Mutating a minibinder against a DUF4468 domain-containing protein

The starting design is a helical minibinder of 90 residues that lays its first helix against a DUF4468 domain-containing protein from Flavobacterium branchiophilum. Nothing here is tested at the bench: all structures and effects on binding are computed.

Target: MKYFILVISLFVIENSQAQNKHFTVNEGRLTWKTTFKTAEQQVLTAIAKNNPRYFIRKNENAGKSNKVNCTCKGSSFYMEQYFDFNFKVTTQNGSYTVEVSDIVFESEGDNNTNNHLEDFVLKRGKNTSFINTPKNFANLDCFDAYFKKHFVISDAEEIMP

Starting design: SAELQLRFELDKLQNMAEDDDDDDDDEDIKEIKKIILAIIKFITQIVDDVADDGGLDDDDKDKLFQFLIDMVKQIMEDFEAFKEAKKKKR

Co-folded model of the target and the binder:
Amino acid sequence: MKYFILVISLFVIENSQAQNKHFTVNEGRLTWKTTFKTAEQQVLTAIAKNNPRYFIRKNENAGKSNKVNCTCKGSSFYMEQYFDFNFKVTTQNGSYTVEVSDIVFESEGDNNTNNHLEDFVLKRGKNTSFINTPKNFANLDCFDAYFKKHFVISDAEEIMP
Amino acid sequence: SAELQLRFELDKLQNMAEDDDDDDDDEDIKEIKKIILAIIKFITQIVDDVADDGGLDDDDKDKLFQFLIDMVKQIMEDFEAFKEAKKKKR
């Protein structure tokens, strides 16, 4: 009985912290931010090698996607669509931090409609909080897994906050 | 396309209707949101079926979907306004 309750508590705490720690909301804008430990000195070059569809500007330590998707089928319709994003990489001694922003799902042949990830996962109005459903947090976990997979380089490890 | 955008707007409404934040919505309001979502999805399917049978050209189909897009957006704004009015009354 006690160990079962303890296991459930640890599972709930771990899931909540992982989602909250990587995605933040500031003035209605959603960012994903994660730091990786690495011995690699050429981080942007390694990221570019792993992601030939990303456009990278080495002199700005930044880049953008070229229409990618998370492939998390069955979670929500918008999760099945291609999206674009911007990212920035800041290097420190022995680590690098990736910040992803402006995650946008594009409608084919239509550039007058904005489908920002914020529109699907945040409560509407002036609040800057997440919609509190298991489905919404699972969708955010899919983005988290996608960004970690694509921004980790060969010997890197995520640094948990 | 208008059809693709309508599906995006329906996903936004779906997430809004399923939000577990009980402090701001009672069970009746949550159920009303789900009923509205089901009605609009049903109308969307009817428009698709009529268009597939040749009863609507592409331009009329897009106009109907754009009307539905605007209606879904207005519905979400109305629920948000209701939520804000309820907070001020307390």
């Amino acid at each position: 009985m006690k160990y079962f309750i303890l296991v459930i508590s640890l599972f709930v705490i771990e899931n909540s912290q992982a989602q909250n720690k990587h995605f933040t909301v500031n003035e209605g804008r959603l960012t994903w931010k994660t730091t990786f430990k690495t011995a690699e000195q050429q981080v942007l070059t390694a990221i570019a090698k792993n992601n030939p569809r990303y456009f990278i500007r080495k002199n700005e330590n930044a880049g953008k996607s070229n229409k990618v998707n998370c492939t998390c089928k069955g979670s929500s319709f918008y999760m099945e669509q291609y999206f674009d994003f911007n990212f920035k990489v800041t290097t420190q001694n022995g680590s690098y931090t990736v910040e992803v922003s402006d995650i946008v799902f594009e409608s084919e042949g239509d550039n007058n409609t904005n489908n920002h990830l914020e529109d699907f996962v945040l409560k509407r109005g002036k609040n800057t909080s997440f919609i509190n459903t298991p489905k919404n947090f699972a969708n955010l976990d899919c983005f988290d897994a996608y960004f970690k997979k694509h921004f980790v380089i060969s010997d890197a490890e995520e640094i948990m906050p | 396309s208008a059809e693709l955008q309508l599906r995006f707007e329906l996903d936004k409404l779906q997430n809004m209707a399923e939000d577990d934040d009980d402090d701001d919505d009672d069970e009746d309001i949550k159920e009303i949101k789900k009923i509205i979502l089901a009605i609009i999805k049903f109308i969307t399917q009817i428009v698709d079926d009529v268009a597939d049978d040749g009863g609507l050209d592409d331009d009329d189909k897009d106009k109907l979907f754009q009307f539905l897009i605007d209606m879904v957006k207005q519905i979400m704004e109305d629920f948000e306004a209701f939520k804000e009015a309820k907070k001020k009354k307390r």

On binder helix 1, F8 nestles among target F77, Y78, Q81, F105, N115 and F120, with binder D11 and K12 nearby. The acidic loop after this helix meets target K123 and N132, while helix 3 rests on target R124. Each mutant of the binder is compared with the parent sequence, meaning the best design so far.

The first mutant combines M16->F in helix 1 with E80->K in helix 3. M16 grazes target R124, and E80 packs against it. Should this pair be adopted, the target is predicted to be held more weakly. F16 packs on R124, but K80 makes no lasting contact, perhaps because lysine and arginine repel each other. The parent stays.

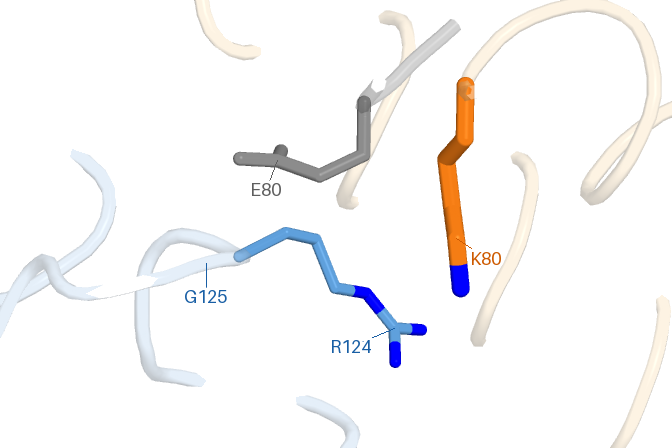
E80->K near target R124 and G125, with the old side chain gray, the new one orange and target residues blue. The close-ups each come from a single predicted structure, whose polar contacts are dashed; some don't hold up in repeat predictions, and the text doesn't count them.

R7->L and K12->R both alter helix 1, where R7 leans on target F77 and K12 packs on target F120 and forms a salt bridge with target D119. The pair leaves a much weaker predicted binder, with no reliable placement on the target. Arginine keeps lysine's charge, so either shape matters at position 12 or the loss of R7 is costly.

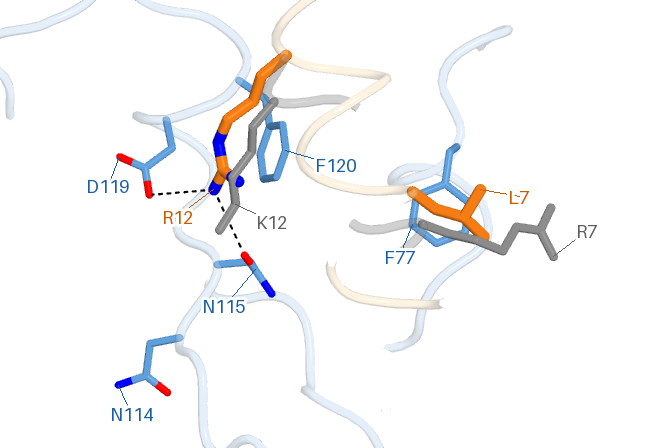
K12->R and R7->L with target F77, D119 and F120.

The next mutant carries K12->G and M16->Y, replacing the partner of target D119 and the methionine beside target R124. Following these mutations, the binder is predicted to bind far more weakly, and its position is uncertain. Glycine cannot form the salt bridge and tends to loosen helices, though the tyrosine may share the blame.

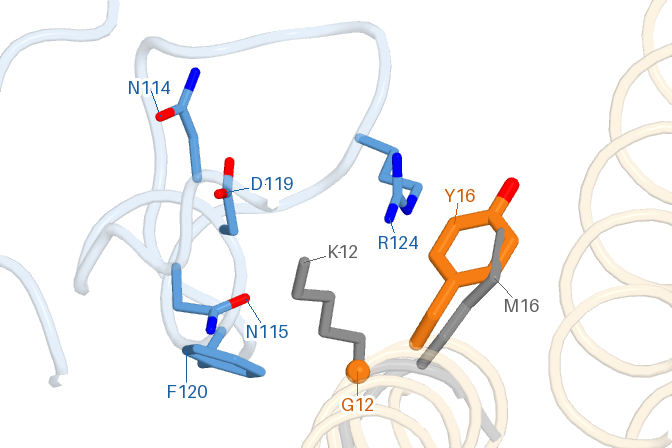
K12->G and M16->Y with target D119, F120 and R124.

F8->Q changes the ring seated among the target's aromatic residues, and D19->H changes a loop residue that pairs with target K123 and hydrogen-bonds to the target N132 backbone. This mutant's computed affinity falls steeply, and no dependable binding arrangement emerges. Losing either the aromatic packing or the negative charge could explain this.

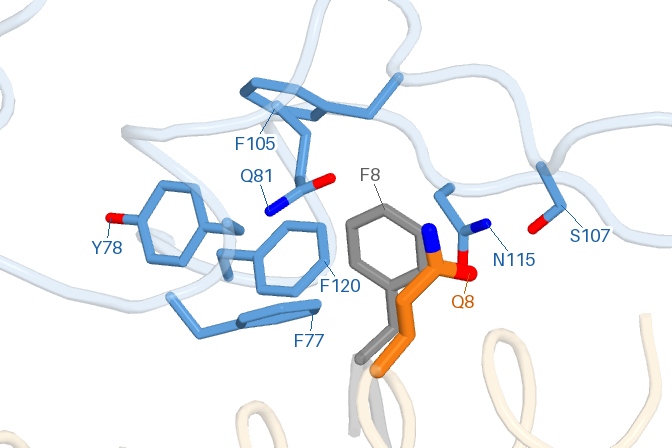
F8->Q, overlaid on the parent's pose, among target F77, Y78, F105 and F120.

D11->M comes with M76->Y in helix 3. D11 hydrogen-bonds to the backbone of target F77 and Y78, and M76 packs on target R124. With these mutations, the binder is expected to bind much less tightly, and it cannot be placed with confidence. Methionine probably cannot stand in for aspartate's hydrogen bonds, and tyrosine may be too bulky.

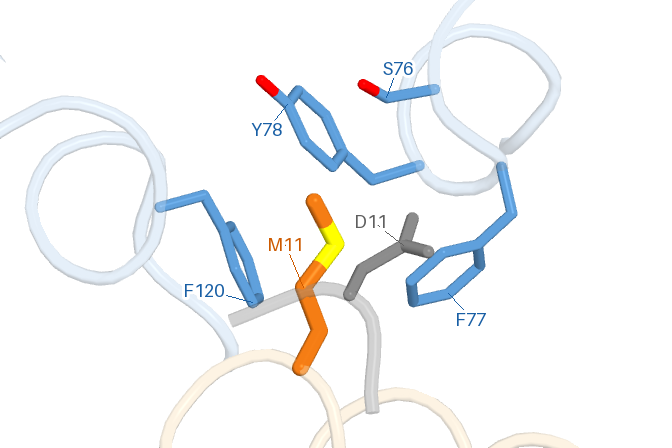
D11->M beside target S76, F77, Y78 and F120.

M16->Q is paired with E77->D in helix 3. M16 only brushes target R124, and binder E77 has no stable target contact. The predicted effect on binding is an improvement, and this mutant becomes the parent sequence. Q16 packs on R124 and hydrogen-bonds to the target L122 backbone, while D77 forms a salt bridge with R124. Either new polar interaction could account for the gain.

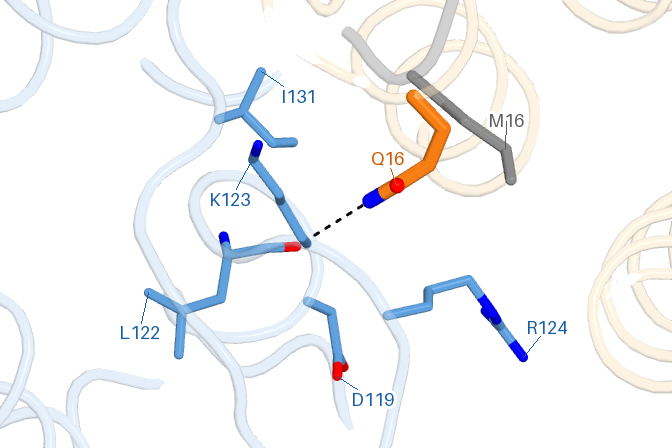
M16->Q beside target L122, K123 and R124.

N15->L and Q16->Y replace helix 1 amides that hydrogen-bond to the backbone of target F120 and L122, respectively. Should they be adopted, the modelled hold on the target weakens, so the parent stays. L15 packs on target Y78 and F120, and Y16 on target R124, but both hydrogen bonds vanish, as does the salt bridge from binder D19 to target K123. The hydrophobic packing apparently does not repay these losses.

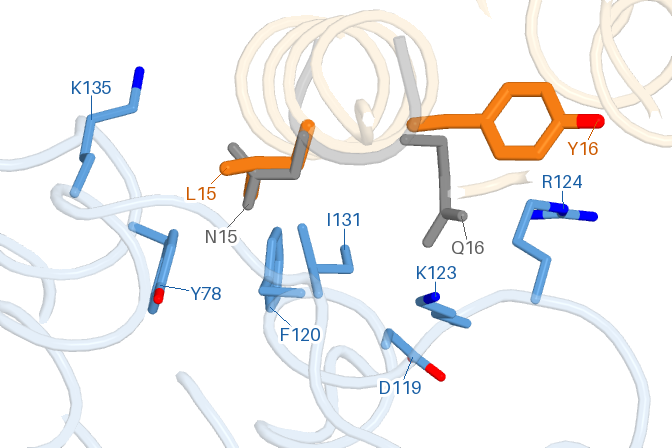
N15->L and Q16->Y with target Y78, F120 and R124.

At the binder's amino terminus come S1->E and Q5->H. S1 makes a backbone hydrogen bond with target E108, while Q5 packs on target T113 and hydrogen-bonds to target N115. The pair leaves the binder far weaker in the prediction. E1 hardly reaches E108, and H5 keeps only the packing. Repulsion between the glutamates and the lost hydrogen bonds are plausible causes.

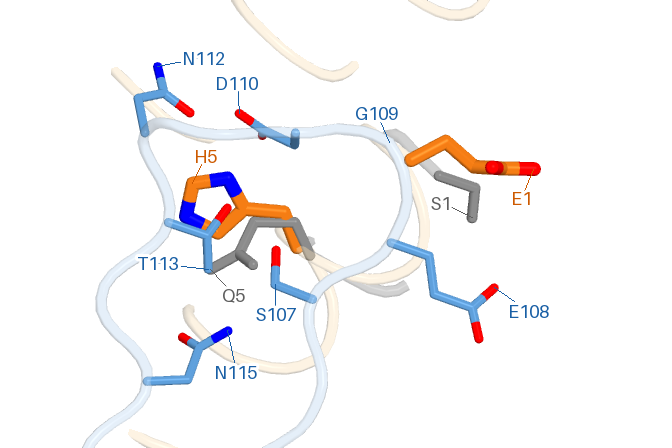
Q5->H and S1->E with target E108, T113 and N115.

N15->W and E80->S replace the asparagine bonded to the target F120 backbone and the glutamate lying on target R124. Following them, the binder is predicted to bind about as strongly as before, and the parent is retained. W15 spreads over target S76, Y78, I131, K135 and N136, while S80 only skims R124. The broad packing may offset the loss of the N15 hydrogen bond and of binder D11's bond to target F77.

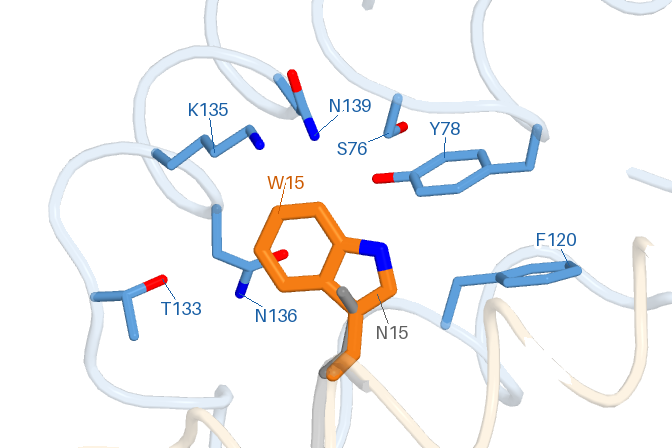
N15->W near target S76, Y78, K135 and N136.

The next mutant has D20->E in the acidic loop and M76->A in helix 3. D20 lightly touches target N132 and T133, and M76 packs on target R124. Predicted affinity increases, and both mutations are carried forward. E20 packs on N132 and makes a backbone-to-backbone hydrogen bond with it, binder D21 gains packing on target K123, and A76 barely meets R124. The longer glutamate may seat the loop better, or alanine may relieve crowding.

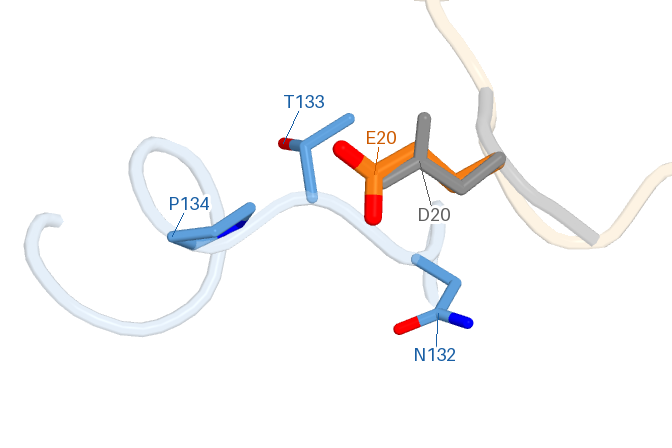
D20->E beside target N132, T133 and P134.

K12->Y and E20->D change the lysine paired with target D119 and the glutamate against target N132. With them, the binder is expected to bind far less tightly. Y12 reaches target F120, R124 and I131 without a salt bridge, and D20 slips from N132. Binder D11 trades its backbone partners for target S76 and K135, suggesting that helix 1 shifts unfavorably despite its new contacts.

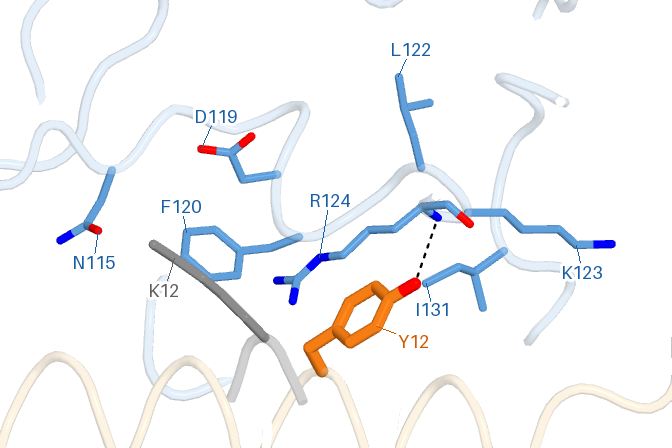
K12->Y with target D119, F120, R124 and I131.

R7->F and Q16->T follow. R7 lies on target F77, and Q16 in this parent hydrogen-bonds to the backbone of target L122 and R124. The computed effect on binding is a large reduction. F7 still packs on F77 and T16 on R124, but the hydrogen bonds are gone. Threonine is probably too short to make them, although the mutation at position 7 may also hurt.

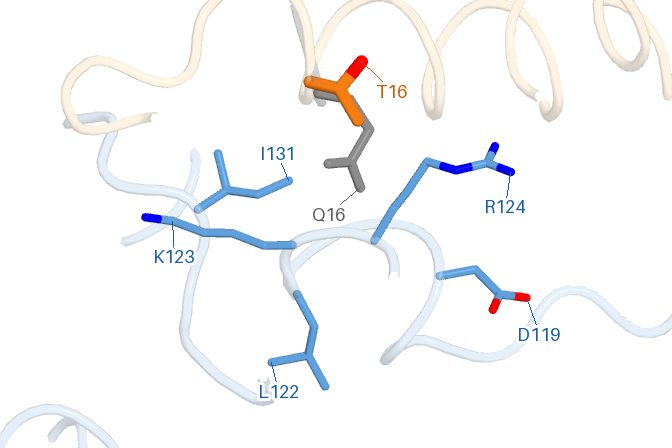
Q16->T beside target L122, K123 and R124.

D11->Y and E20->G replace the aspartate bonded to the backbone of target F77 and Y78 and the glutamate on target N132. Should they be adopted, the target is predicted to be held much more weakly. Y11 hydrogen-bonds to target S76 instead, G20 scarcely contacts N132, and binder D21 lets go of it too. The ring seems a poor substitute for aspartate, and glycine may slacken the loop.

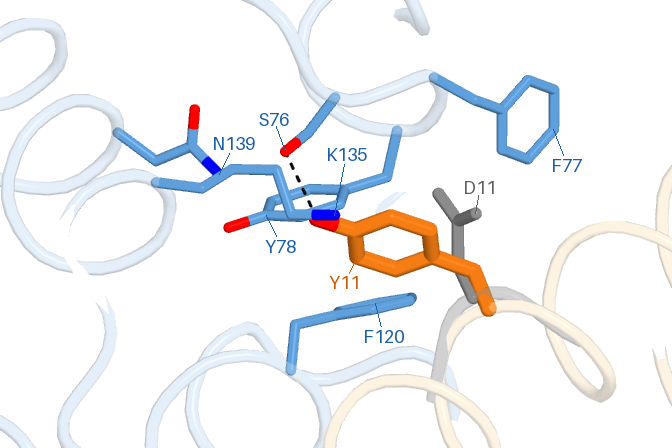
D11->Y with target S76, F77, Y78 and F120.

N15->F and Q16->D again change the amides that bond to the target backbone between F120 and R124. They leave a far weaker binder by prediction. F15 packs on target S76, Y78 and K135, and D16 on R124, but the hydrogen bonds disappear, along with a salt bridge from binder E18 to K135. Since a ring at position 15 was tolerated earlier, the short aspartate is the likelier cause.

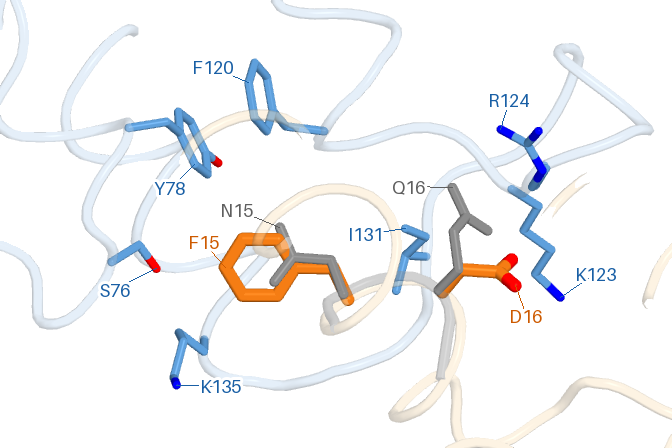
N15->F and Q16->D with target Y78, F120, R124 and K135.

F42->I in helix 2 accompanies E80->A. F42 makes no persistent target contact, and E80 packs on target R124. Following this pair, the binder is predicted to bind more strongly, and the mutant becomes the parent. I42 stays off the target, A80 still packs on R124, and binder Q16 loses its hydrogen bond to the R124 backbone. The contacts do not explain the gain.

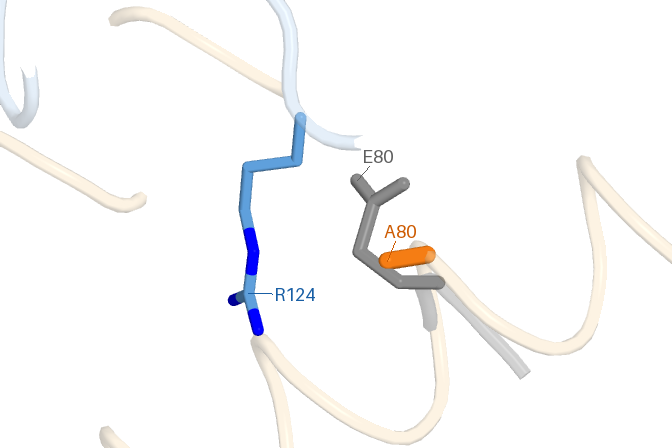
E80->A beside target R124.

S1->R and E20->L alter residues whose backbones hydrogen-bond to target E108 and N132, respectively. The mutant's predicted affinity decreases, so it is set aside. Both bonds survive and L20 packs on N132, leaving no clear cause in the contacts.

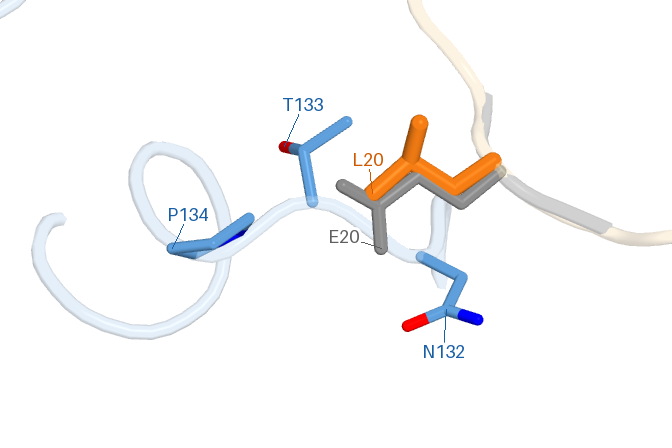
E20->L beside target N132, T133 and P134.

The best design carries M16->Q, D20->E, F42->I, M76->A, E77->D and E80->A. It is predicted to bind far better than the start, with a confidently modelled interface.

Final design: SAELQLRFELDKLQNQAEDEDDDDDDEDIKEIKKIILAIIKIITQIVDDVADDGGLDDDDKDKLFQFLIDMVKQIADDFAAFKEAKKKKR

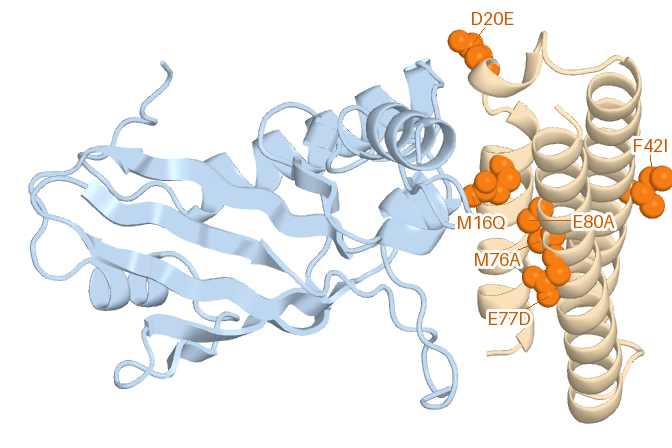
The final complex, with the target pale blue, the binder pale orange and mutated side chains as orange spheres.

Because the mutations come in pairs, each position's preference is an inference. On helix 1, the predictions favor an aromatic F8 among target F77, Y78, F105 and F120, a short acidic D11 at the backbone of target F77 and Y78, and K12 against target D119. Glutamine at binder position 16 appears to have the length and polarity to bond to the target L122 backbone. Binder S1, Q5 and R7 are best kept, while position 15 can take asparagine or, in one pairing, tryptophan.

Further along, the predictions favor an acidic loop, with binder D19 and D21 meeting target K123 and E20 against target N132. Around target R124, they favor binder D77 with small alanines at positions 76 and 80. They argue against rings or short side chains at position 16, a lysine facing R124, and giving up the polar contacts of D11 or K12 for bulk.